# Minibinder variants against a polymerase nucleotidyl transferase domain

The target is a polymerase nucleotidyl transferase domain-containing protein from Cyanophyceae.

Target sequence: MNTAVKNETLSILLADLKAKLIELYGDRLFSLILFGSQARGEATSDSDIDVMAILNDSVDIAKEIYRMSAIRYYFLMHYDELVSILPVSKEEYLSRASSFIRVVGREGIVL

Starting binder sequence: SQREKEGAFVAVEQLIQKAPKQHPEHAKQLKKLYKRLVALYQVDDIAASLAEIERIRQETLALMQ

Structure prediction before any mutation:
Amino acid sequence: MNTAVKNETLSILLADLKAKLIELYGDRLFSLILFGSQARGEATSDSDIDVMAILNDSVDIAKEIYRMSAIRYYFLMHYDELVSILPVSKEEYLSRASSFIRVVGREGIVL
Amino acid sequence: SQREKEGAFVAVEQLIQKAPKQHPEHAKQLKKLYKRLVALYQVDDIAASLAEIERIRQETLALMQ
């Protein structure tokens, strides 16, 4: 499979992912950021898809991961892709307090 | 409690997500287990949910042996 076909499939997947997260979260979804190997252009056929979901109010990480479970299942079944969705509060993201969040801010692609 | 259900659910989900790479011969069975797990999001009975999550966990571990 050539790179152009892989990028087109990724674009379709990411648009579908954004739509599903907007459906789930509505106005609570501040931003969705692709990060990791996909964002760096270093992905292989085995690479996961990593996104950060930035939410407007406080975040209980376990609760939000549980809430997004049907979305992760959908992408595994329909795209054969494991999608990791990391919820982060807007306050935590904009503060750039952790080295990890700073890397996402530097390398990430806003979706 | 709901908190216990969320924790157990997420732990078993992580186990199922990693298993296909290690055990491609069981991919169909693992997908069926994942479907059973996700269905519990809509189940209000927490005790029943916890019991089913534990059964799914045991079945997943058995496939990884």

All structures and binding effects described here are computed, not measured.

## Around target Arg72 and Tyr73

Mutating binder glutamate 13 to tyrosine and lysine 31 to isoleucine is expected to reduce affinity sharply from the starting design, which serves as the reference. Glu13 forms a salt bridge with target Arg72, and Lys31 rests against target Met77. The variant cannot be placed reliably, so the missing charge pair is only a plausible cause.

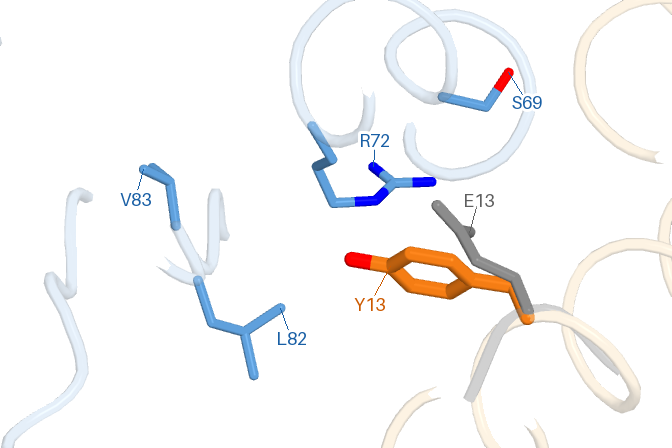
Glutamate 13 to tyrosine, overlaid on the reference pose, with the old side chain gray, the new one orange and target Ser69, Arg72 and Leu82 blue. Here and below, any dashes link polar atoms that lie close in one sampled model; only those that persist from model to model count as bonds in the text.

With tyrosine 34 to arginine and lysine 35 to methionine, predicted affinity falls. Both original binder residues contact target Tyr73, and Tyr34 also meets target Leu76. The new binding geometry is uncertain, but arginine may suit this largely nonpolar patch less than an aromatic ring.

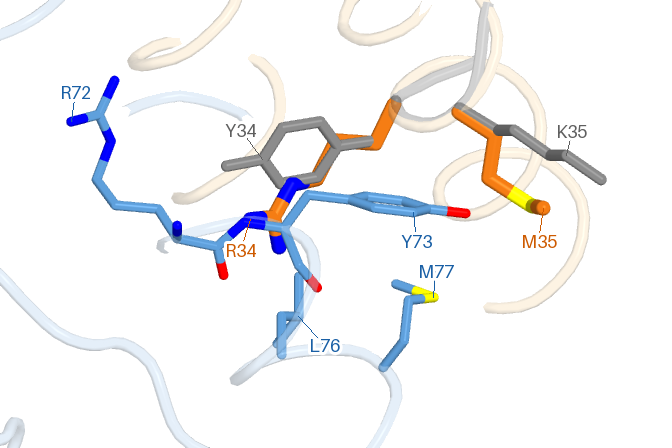
Tyrosine 34 to arginine and lysine 35 to methionine, overlaid on the reference pose near target Tyr73 and Leu76.

## From target Asp60 along the helix

Changing arginine 3 to glutamine is predicted to be harmful. Binder Arg3 pairs with target Asp60, whereas neutral glutamine finds no lasting partner, suggesting that the salt bridge contributes.

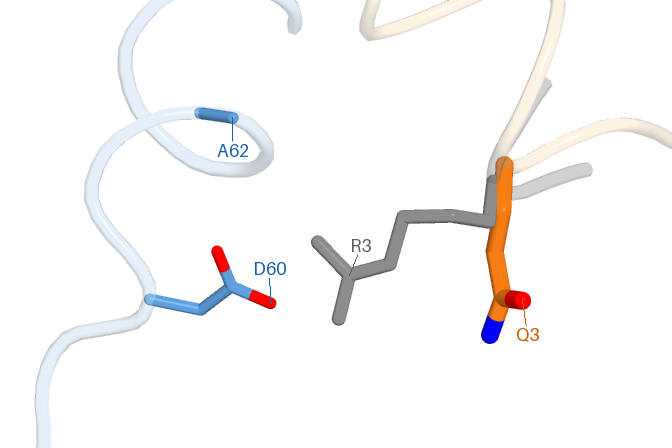
Arginine 3 to glutamine, with target Asp60 and Ala62.

With lysine 35 to glycine and tyrosine 41 to leucine, predicted affinity rises substantially. Gly35 gives up most contact with target Tyr73, while Leu41 keeps target Tyr66 but loses target Arg67. Binder Lys5 also settles against Tyr66. Smaller side chains may let the helices fit together better, though neither mutation can be credited alone. Both enter the reference.

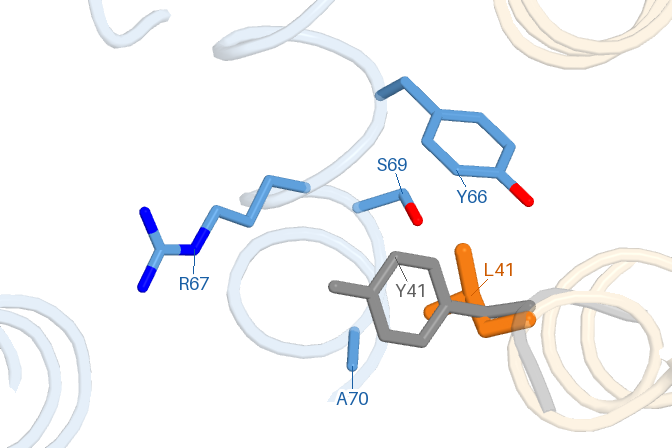
Tyrosine 41 to leucine, with target Tyr66, Arg67 and Ala70.

The modelled interface deteriorates markedly on changing valine 38 to leucine. Leucine retains valine's contacts with target Ala70 and Tyr73 and adds Ser69, but binder Lys5 loses its packing against target Tyr66. The longer side chain may wedge apart a close fit despite touching more of the target.

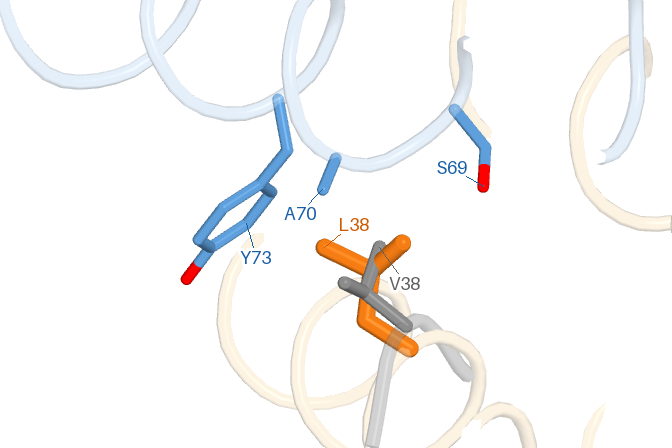
Valine 38 to leucine, with target Ser69, Ala70 and Tyr73.

## Target Tyr66 and the patch from Tyr73 to Asp80

Combining lysine 5 to valine with glycine 35 to tryptophan greatly reduces predicted binding. Lys5 lies against target Tyr66 and hydrogen-bonds to it, while valine only grazes it. Trp35 gains packing with target Tyr73, but binder Lys31 loses target Leu76. Either the missing hydrogen bond or the added bulk could be responsible.

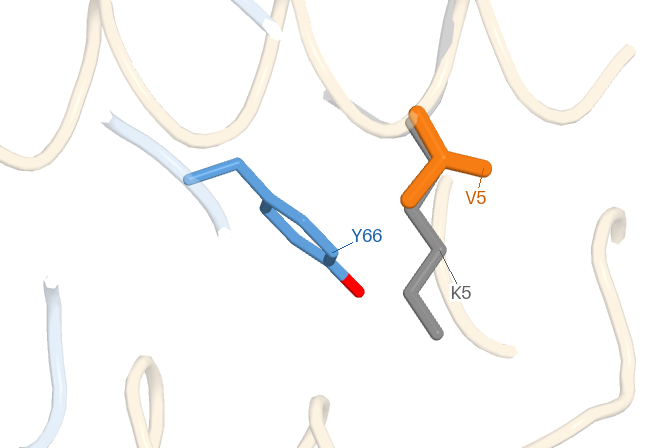
Lysine 5 to valine, with target Tyr66.

Together, glutamate 6 to isoleucine and lysine 31 to tryptophan are predicted to be very harmful. In the reference, Glu6 contacts target Lys63 and Tyr66, while Lys31 lies across target Leu76 and Met77 and forms a salt bridge with Asp80. No dependable pose emerges to show what replaces these interactions.

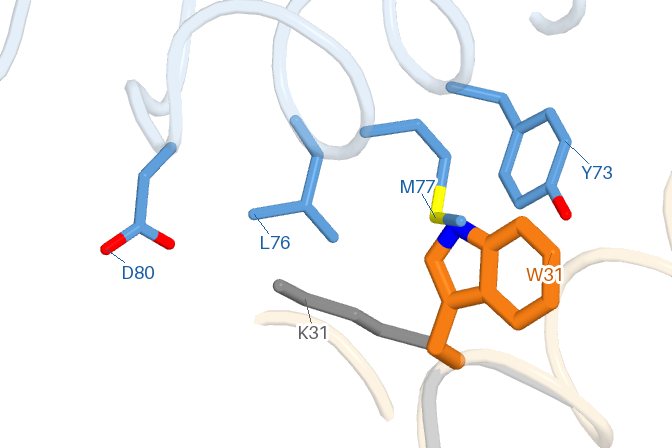
Lysine 31 to tryptophan, overlaid on the reference pose near target Leu76, Met77 and Asp80.

For lysine 5 to isoleucine with leucine 40 to phenylalanine, predicted affinity falls steeply. Ile5 still lies against target Tyr66, but its side chain cannot hydrogen-bond, and Phe40 loses leucine's faint contact with the same ring. Packing alone may be insufficient at binder position 5, although the second mutation clouds that reading.

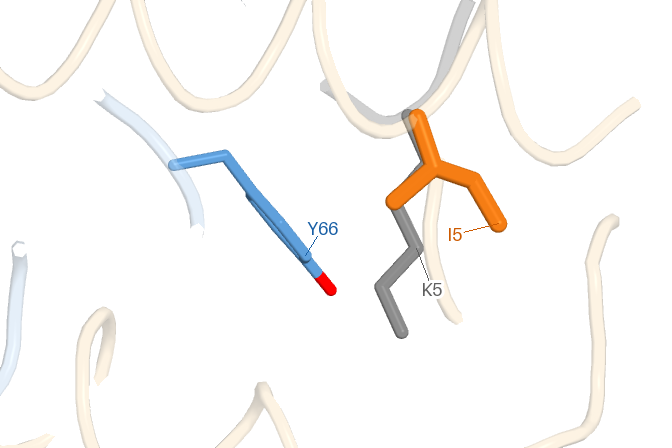
Lysine 5 to isoleucine, with target Tyr66.

On its own, lysine 31 to tryptophan is expected to reduce affinity. The ring merely brushes target Tyr73, Leu76 and Asp80. Lysine probably fits because it offers both a flexible hydrocarbon stem for target Leu76 and Met77 and a positive tip for Asp80. The larger loss in the earlier pair suggests that binder Ile6 adds a cost.

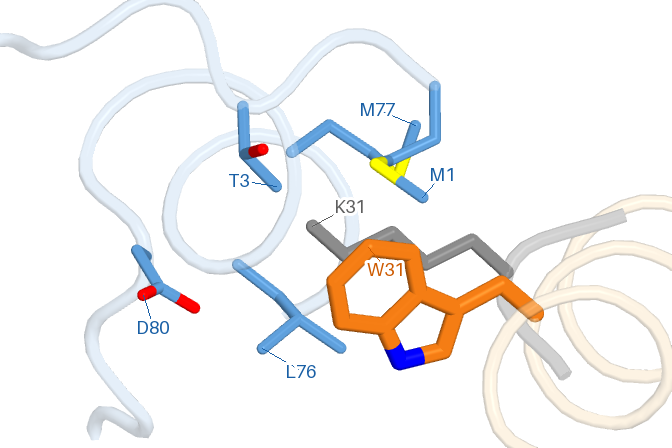
Lysine 31 to tryptophan, with target Leu76, Met77 and Asp80.

## Target Ser69 and the flanking tyrosines

Changing phenylalanine 9 to histidine is expected to enhance affinity. Histidine preserves the ring's contacts with target Tyr66 and Ser69 and adds a hydrogen bond to the serine. Binder Glu13 also gains a hydrogen bond to Ser69, while binder Lys5 slips away from Tyr66. Supplying the serine with polar partners likely explains the gain, and His9 joins the reference.

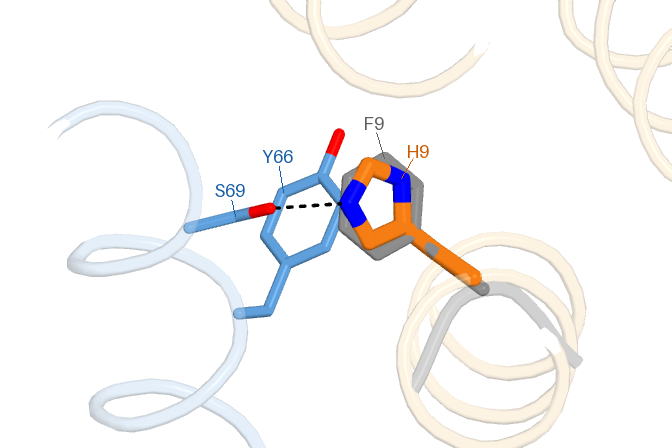
Phenylalanine 9 to histidine, with target Tyr66 and Ser69.

Predicted binding is strongly reduced by lysine 5 to tryptophan. Binder Lys5 now only skims target Tyr66, and the variant has no trustworthy placement, so the contacts do not explain a loss this large.

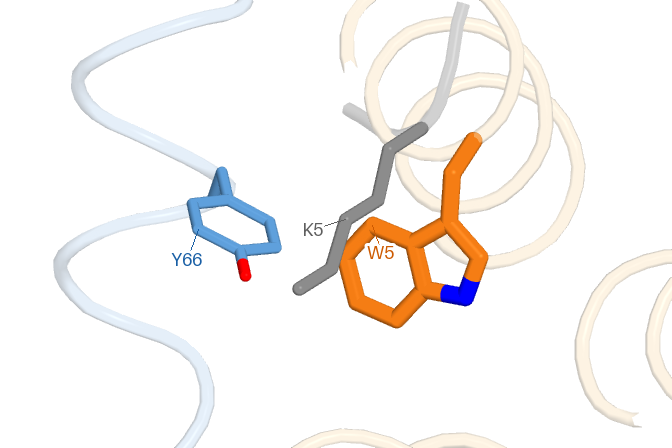
Lysine 5 to tryptophan, with target Tyr66.

The mutation glutamate 6 to glutamine leaves predicted binding essentially unchanged. The similarly shaped amide keeps target Tyr66 and loses target Lys63, suggesting that the negative charge is dispensable. The reference retains Glu6.

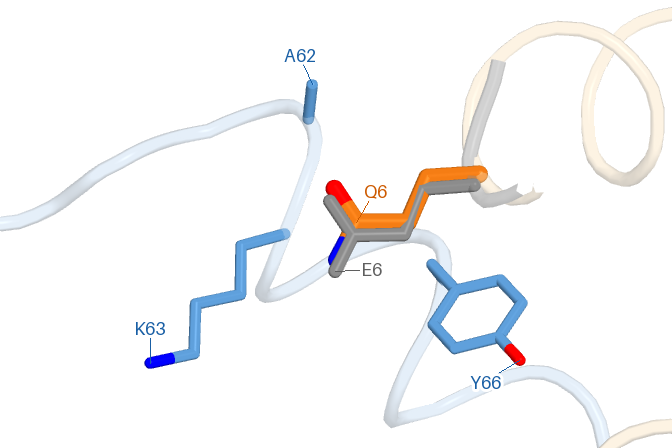
Glutamate 6 to glutamine, with target Lys63 and Tyr66.

With tyrosine 34 to glutamate and glycine 35 to tryptophan, the modelled interface deteriorates severely. The variant removes the ring that covers target Tyr73 and Leu76 and adds bulk where glycine scarcely meets Tyr73. Its pose is unresolved, but both crowding and a charge on a nonpolar surface are plausible penalties.

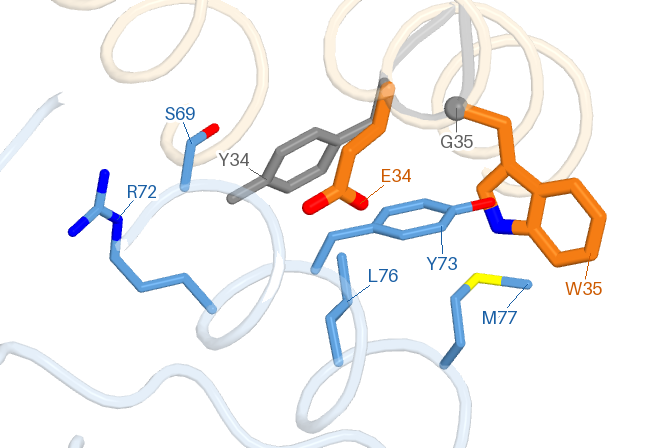
Tyrosine 34 to glutamate and glycine 35 to tryptophan, overlaid on the reference pose near target Tyr73 and Leu76.

## The edge at target Leu76 and Leu82

Mutating proline 20 to leucine is predicted to be helpful. Proline makes no persistent contact, whereas leucine reaches target Leu76. Binder Lys21 takes over from binder Gln17 against target Leu82 and loses its hydrogen bond to the backbone of target Asp46. The gain may reflect new hydrophobic contact, a more regular helix without proline, or both. Leu20 is carried forward.

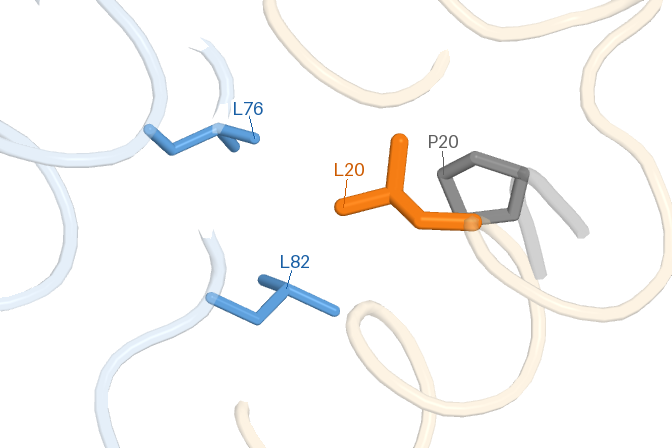
Proline 20 to leucine, with target Leu76 and Leu82.

## The helix face from target Ile65 to Arg72

Pairing glutamine 2 to methionine with leucine 41 to glutamine is predicted to be harmless but brings no clear gain, so the reference stands. Met2 turns a glancing contact with target Tyr66 into packing. Gln41 stays against Tyr66 and hydrogen-bonds to its backbone, but loses leucine's contact with target Ala70. These changes may offset one another.

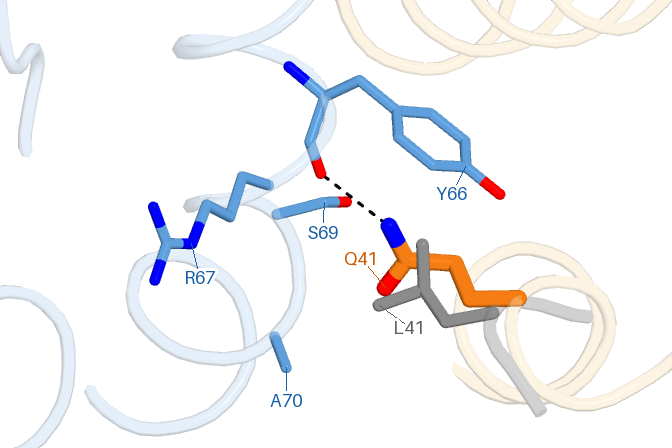
Leucine 41 to glutamine, with target Tyr66 and Ala70.

With valine 10 to phenylalanine and glutamate 13 to lysine, predicted affinity falls sharply. Val10 nestles against target Ile65 and Tyr66, while Glu13 engages target Ser69 and Arg72. The variant lacks a reliable pose, but phenylalanine may overfill its site, and lysine would put a positive charge beside the arginine.

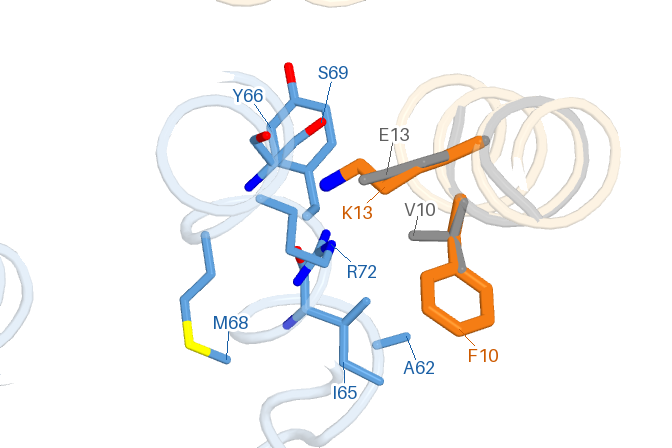
Valine 10 to phenylalanine and glutamate 13 to lysine, overlaid on the reference pose near target Ile65, Tyr66, Ser69 and Arg72.

## The whole interface

The best design combines phenylalanine 9 to histidine, proline 20 to leucine, lysine 35 to glycine and tyrosine 41 to leucine. Its predicted binding is greatly improved over the start, and its interface is modelled with confidence.

Final binder sequence: SQREKEGAHVAVEQLIQKALKQHPEHAKQLKKLYGRLVALLQVDDIAASLAEIERIRQETLALMQ

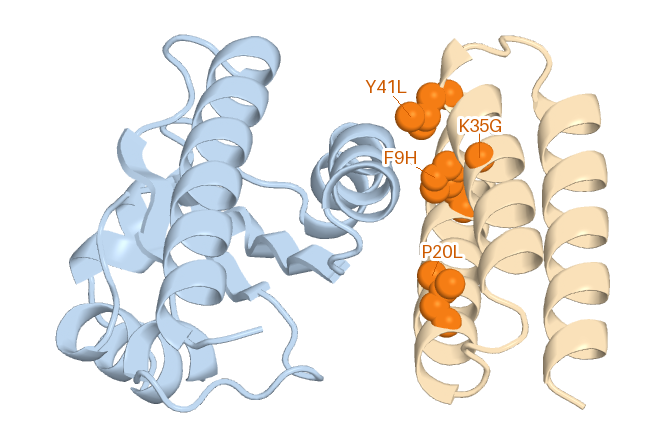
The final complex, with the target pale blue, the binder pale orange and side chains that differ from the start as orange spheres.

The predictions favor closely fitted packing along the target helix: binder Val10 against target Ile65 and Tyr66, Val38 against target Ala70 and Tyr73, and aromatic Tyr34 and aliphatic Leu20 against target Leu76. Medium-sized side chains appear to suit the binder positions around target Tyr66, with glutamate or glutamine at 6 and leucine, or possibly glutamine, at 41.

They also favor matched polar partners: binder His9 and Glu13 for target Ser69, and binder Glu13, Lys21 and Lys31 for target Arg72, Asp48 and Asp80, respectively. Binder Arg3 and Lys5 seem worth keeping, although neither is a main contact in the final model.

The modelled results argue against leucine at binder position 38 and tryptophan at 5 or 31. Less conclusively, because the mutations come in pairs, they discourage bulk at 10 or 35, aliphatic residues at 5 or 6, a charge at 34, and losing the acid at 13.